The target was the bacterial molybdopterin synthase sulfur carrier subunit.

Target sequence: MKNKVLFFGILEDIVGSKELIISESNSSDELLKNIKKQYPELENKTFQIAVNQQIINTNTTLNDGDEIALLPPFAGG

Starting nanobody (numbered sequentially, not by an antibody scheme): DVQLVESGGGLVQPGGSLRLSCAASESISNLLELAWYRQGPGEQRELVAVIFGERIKQYADSVKGRFTISRDNAKNMVYLLMSNLRPEDTAVYYCNRYYGEPWGQGTQVTVSS

All structures and binding outcomes described here were computed, and none was measured.

In the first round, Phe52Glu, Tyr59Leu and Tyr99His were combined in the starting nanobody, and predicted affinity went down. The variant could not be placed reliably on the target. Phe52, in CDR2, had rested against target Phe8, Leu71 and Pro72, whereas Tyr59 (CDR2) and Tyr99 (CDR3) had only grazed the surface. Placing a carboxylate against this nonpolar patch was a plausible cause, although it was not tested alone. The starting design remained the parent.

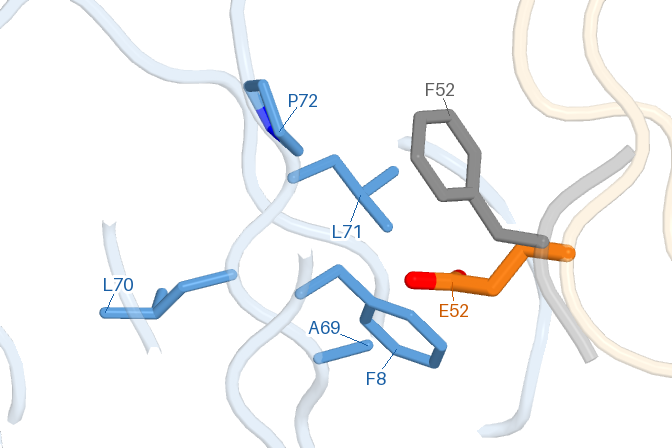
Phe52Glu overlaid on the parent's pose near target Phe8, Leu71 and Pro72, with the old side chain gray, the new one orange and target residues blue. Only one of the repeated predictions is pictured each time, with dashes for its possible hydrogen bonds; only those that persist from model to model count as bonds in the text.

With Glu33Val, Phe52Leu and Tyr98Trp, the modelled affinity of the binder for the target fell. Again, no dependable binding pose emerged. In the parent, Glu33 of CDR1 had touched target Phe8 and hydrogen-bonded to the Gly9 backbone, despite lying near the like charge of Glu12. Tyr98 of CDR3 had lain against target Pro72 and bonded to the Pro73 backbone. Since the ring at binder position 52 was also removed, three contact sites changed at once, and their effects could not be separated.

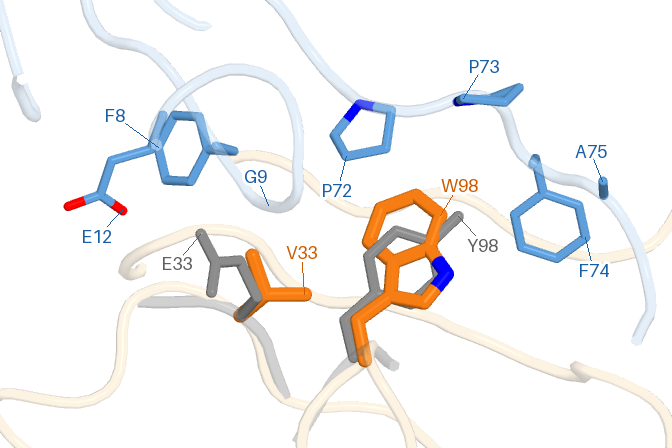
Tyr98Trp and Glu33Val overlaid on the parent's pose, with target Phe8, Gly9, Glu12, Pro72 and Pro73.

For the Arg55Ser variant, predicted affinity relative to the parent stayed about level. The CDR2 arginine had leaned on target Gln53, and serine formed a hydrogen bond to the same residue. One modest contact apparently compensated for the other, and the parent was kept.

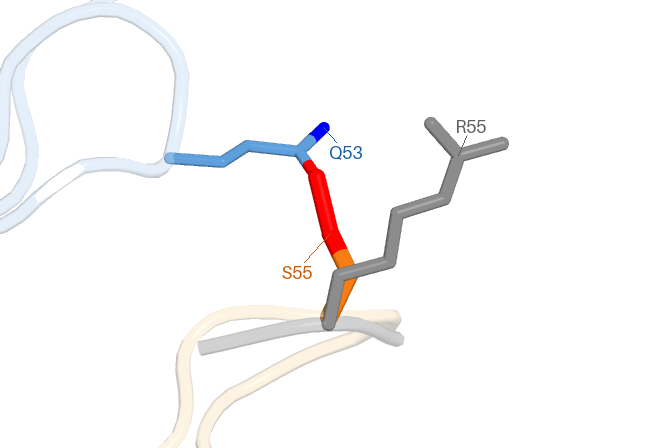
Arg55Ser beside target Gln53.

The next variant was built with Phe52Tyr, Gly53Lys, Tyr59Gln and Tyr99His. It was predicted to be a weaker binder than the parent. Its position on the target was uncertain, so no new contacts could be assigned. The added hydroxyl at binder position 52 and the lysine at 53 both brought polar groups toward the hydrophobic surface around target Phe8. This may have been unfavorable, but the two peripheral tyrosines had changed as well.

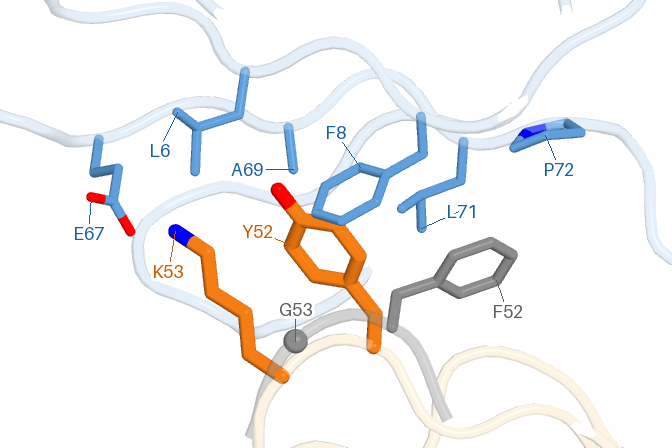
Phe52Tyr and Gly53Lys overlaid on the parent's pose, near target Leu6, Phe8, Leu71 and Pro72.

For Ile56Tyr, computed binding to the target was higher. The CDR2 isoleucine had contacted target Gln53, Ile55 and Leu71. Tyrosine kept Gln53 and Leu71, extended across the strand residues Leu6, Phe8, Ala50 and Ala69, and hydrogen-bonded to Glu67. Binder Arg55 also gained a salt bridge to Glu67, while binder Gln58 lost contact with target Ile55. The ring seemed well suited to covering a nonpolar face with an acidic residue at its edge. This variant became the parent.

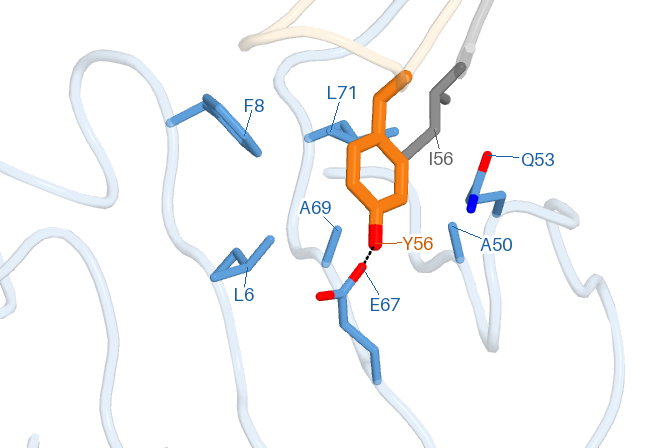
Ile56Tyr among target Leu6, Phe8, Ala50, Gln53, Glu67, Ala69 and Leu71.

With Leu32Arg applied, binding was predicted to be enhanced. In the parent, this CDR1 leucine had touched only target Lys18. Arginine retained that contact, lay against Phe8, hydrogen-bonded to the Phe7 backbone and formed a salt bridge with Glu12. Its long aliphatic stem and charged tip probably suited a site where an aromatic ring adjoined a carboxylate. The substitution was carried forward.

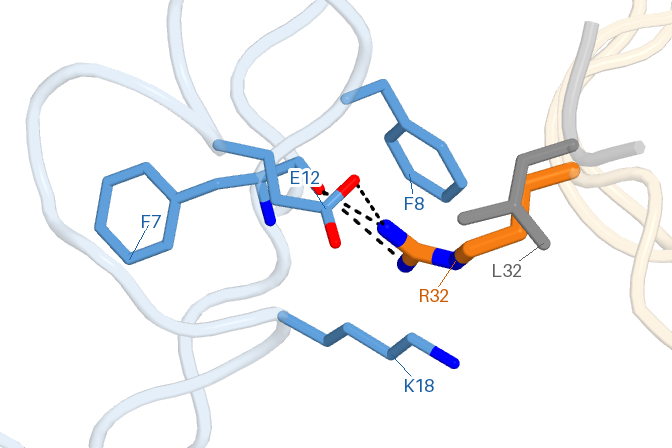
Leu32Arg with target Phe7, Phe8, Glu12 and Lys18.

Predicted affinity for the Arg32Met variant went down. Methionine preserved the contact with target Phe8 but gave up the Glu12 salt bridge, the Phe7 backbone bond and the contact with Lys18. Together with the leucine result, this suggested that a flexible hydrophobic chain was not enough and that the guanidinium group supplied much of the benefit. Arg32 was retained.

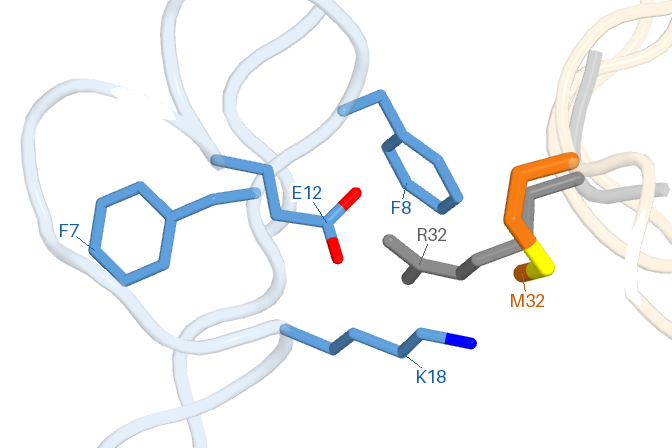
Arg32Met with target Phe7, Phe8, Glu12 and Lys18.

With Phe52Tyr, Arg55Gly, Tyr98Val and Tyr99Phe together, modelled affinity fell sharply. Tyr52 occupied the same patch as phenylalanine had, and binder position 99 made no lasting contact before or after. Gly55, however, lost the salt bridge to target Glu67 and scarcely reached Gln53, while Val98 lost both Pro72 and the Pro73 backbone bond. Binder Glu54 gained contacts with target Leu6 and Gln53, and Tyr56 with Phe8, but these evidently did not compensate. The shortened side chains at 55 and 98 were the likeliest causes, though neither substitution was isolated.

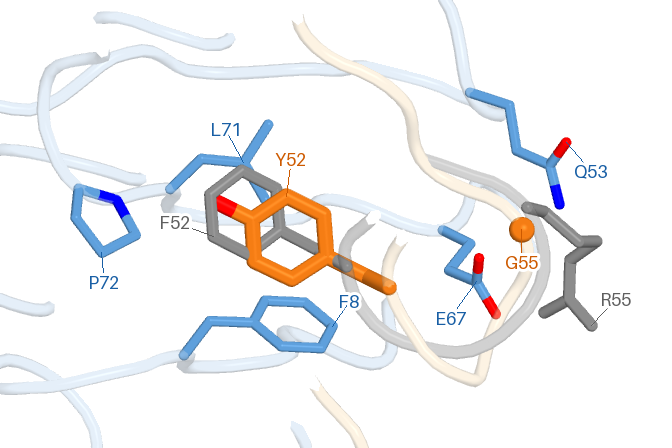
Phe52Tyr and Arg55Gly with target Phe8, Gln53, Glu67, Leu71 and Pro72.

For the Tyr56Phe variant, predicted affinity fell below that of the parent. The ring still covered target Leu6, Ala50, Gln53, Glu67, Ala69 and Leu71, but the hydrogen bond to Glu67 was gone. Because only the hydroxyl had been removed, that bond appeared to be an important part of what tyrosine offered here. The parent kept Tyr56.

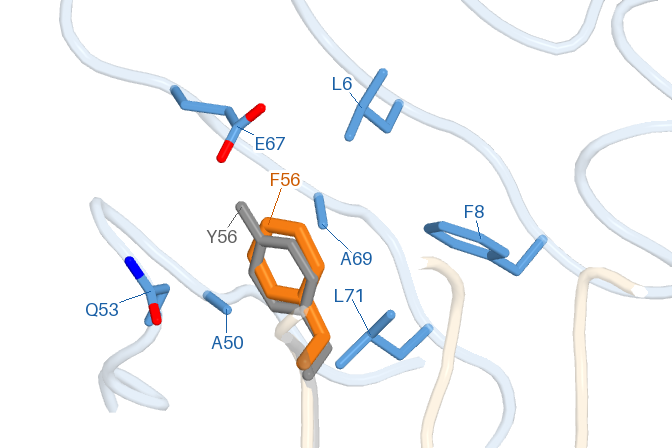
Tyr56Phe among target Leu6, Ala50, Gln53, Glu67, Ala69 and Leu71.

The Tyr99Arg variant was built from the same parent. In the prediction, it was neither appreciably stronger nor weaker. Tyrosine had made no persistent contact, and arginine merely brushed the target's terminal Gly77. The added charge apparently found no useful partner in this pose, and the substitution was not adopted.

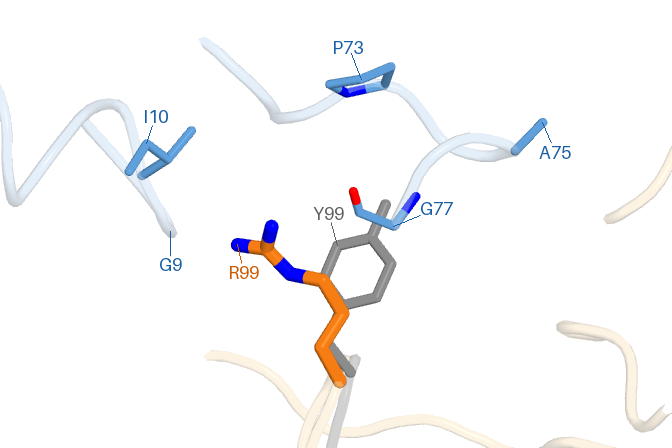
Tyr99Arg near target Gly9, Ile10, Pro73, Ala75 and Gly77.

For Gly53Phe, computed binding was much lower. The CDR2 glycine had only skimmed target Phe8, whereas phenylalanine pressed against both Leu6 and Phe8. Binder Arg32 and Gln58 gained hydrogen bonds to the backbones of target Lys18 and Pro72, respectively, but Tyr56 lost its contact with Leu6. The new ring may have competed with Tyr56 for space, although the contacts alone did not explain so large a decline. The variant was set aside.

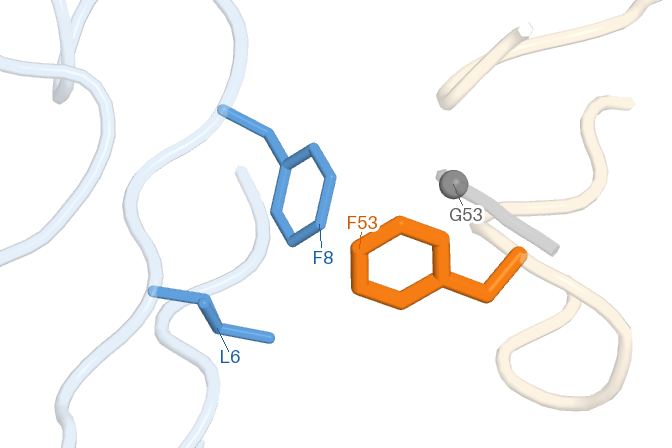
Gly53Phe against target Leu6 and Phe8.

With Tyr99Ala applied, binding was predicted to be maintained. Neither side chain engaged the target consistently. This agreed with the arginine result and implied that position 99 contributed little in this parent, which was left unchanged.

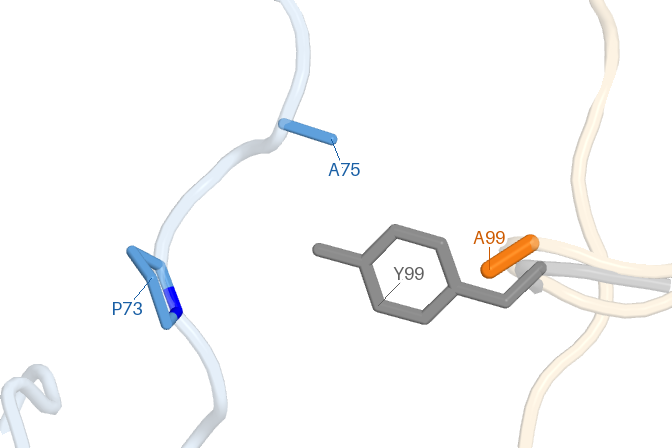
Tyr99Ala near target Pro73 and Ala75.

Predicted affinity for the Tyr98Phe variant stayed about the same. Phenylalanine remained against target Pro72 but could not form the hydrogen bond to the Pro73 backbone. Unlike the hydroxyl at binder position 56, this one seemed dispensable, with the ring against proline probably the more useful feature. Tyr98 was kept.

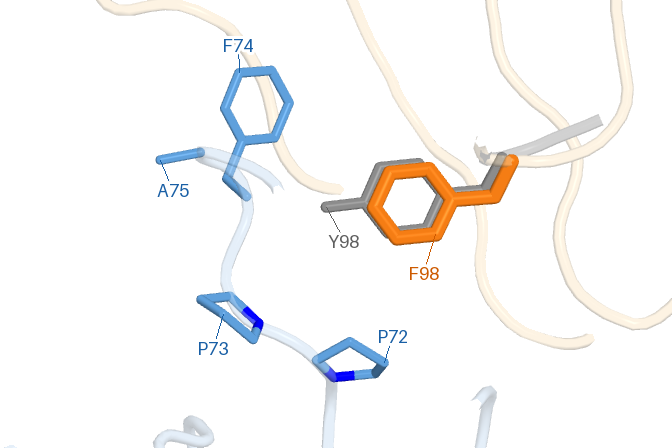
Tyr98Phe beside target Pro72, Pro73, Phe74 and Ala75.

With Phe52Trp, Gly53Leu and Tyr56Ile, modelled affinity rose substantially. Tryptophan presented a larger ring to target Phe8, Leu71 and Pro72. Leu53 contacted target Leu6, Phe8 and Gln53, and the restored Ile56 returned to target Gln53, Ile55 and Leu71. The backbones of binder Glu54 and Arg55 both formed hydrogen bonds with target Gln53, and Arg32 bonded to the Lys18 backbone. Both polar links to target Glu67 were lost, and binder Glu33 gave up its Gly9 bond while also leaving the repulsive vicinity of Glu12.

Although tyrosine had earlier outperformed isoleucine at position 56, the smaller residue may now have left room for Leu53 to take over the Leu6 surface. The gain could be credited only to the combination, which became the parent.

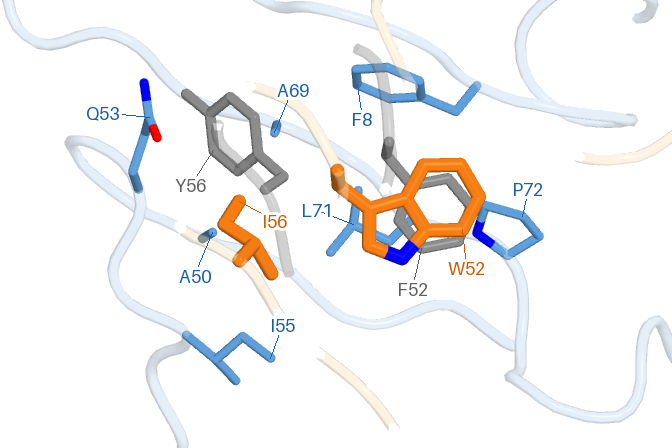
Tyr56Ile and Phe52Trp with target Phe8, Ala50, Gln53, Ile55, Leu71 and Pro72.

For the variant carrying Asn30Gly, Leu31Ile, Val50Ile and Tyr99Arg, predicted affinity rose relative to the parent. The two CDR1 positions, 30 and 31, stayed clear of the target, and Ile50 in CDR2 met target Phe74 as valine had. In this parent Tyr99 had come to rest on target Gly9; arginine kept that contact and added a salt bridge to Asp13. That bridge was the most evident explanation, although Tyr99Arg alone had been neutral earlier, when it formed no such pair, and the other substitutions could have contributed. All four were carried forward.

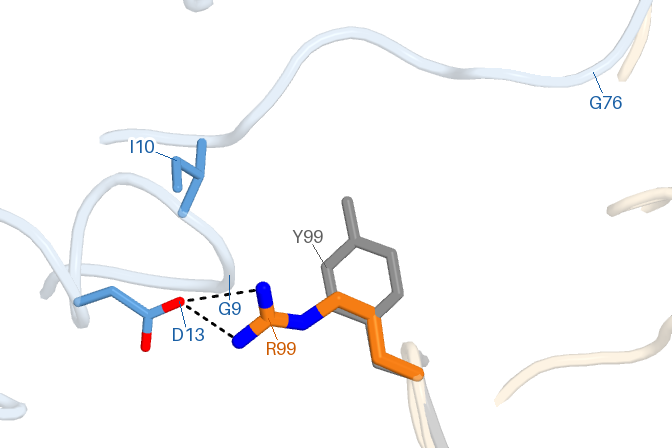
Tyr99Arg with target Gly9, Ile10, Asp13 and Gly76.

A further variant was built with Arg32Tyr, Ile50Val and Leu53Phe. It was predicted to be a much weaker binder. Tyr32 retained only target Phe8, losing the Glu12 salt bridge and the backbone bonds to Phe7 and Lys18. Val50 still touched target Phe74. Phe53 added target Ala69 to the contacts leucine had made, but binder Arg55 lost its hold on target Gln53, and Ile56 left Ala50. New contacts from binder Glu33 to target Phe8 and Lys18, and from Arg99 to the Gly9 backbone, did not offset these losses. The result echoed the earlier declines on replacing Arg32 and on placing phenylalanine at 53, so both may have contributed. The parent was retained.

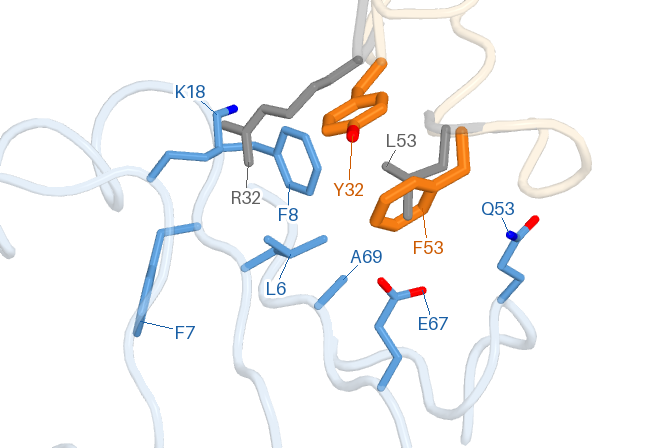
Leu53Phe and Arg32Tyr with target Leu6, Phe7, Phe8, Lys18, Gln53 and Ala69.

The best design overall came from round 15. It had a confidently modelled interface and was predicted to bind far better than the starting nanobody, from which it differed by Asn30Gly, Leu31Ile, Leu32Arg, Val50Ile, Phe52Trp, Gly53Leu and Tyr99Arg.

Final sequence: DVQLVESGGGLVQPGGSLRLSCAASESISGIRELAWYRQGPGEQRELVAIIWLERIKQYADSVKGRFTISRDNAKNMVYLLMSNLRPEDTAVYYCNRYRGEPWGQGTQVTVSS

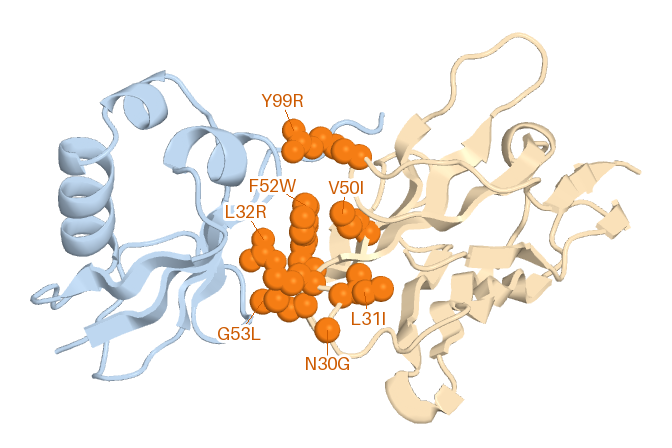
The final complex, with the target pale blue, the binder pale orange and side chains that differ from the start shown as orange spheres.

Overall, the predictions favored hydrophobic coverage of target Leu6, Phe8, Leu71 and Pro72, flanked by positive charges facing Glu12 and Asp13. In CDR2, the preferred set was a large aromatic at 52 with aliphatic residues at 53 and 56, supported by backbone bonds from 54 and 55 to target Gln53. With glycine at 53, tyrosine was favored at 56 instead, its hydroxyl reaching target Glu67. Binder Leu47, Ile50, Gln58 and Ala60 surrounded target Phe74, and position 98 accepted either tyrosine or phenylalanine against Pro72. Arginine was clearly preferred at 32, whereas at 99 it appeared useful only when it could reach Asp13.

The predictions argued against uncharged replacements for Arg32, phenylalanine at 53, and a ring at 56 lacking the hydroxyl. Less certainly, because these changes were made only in combination, they also disfavored polar or nonaromatic residues at 52 and shortening the side chains at 55 and 98 together.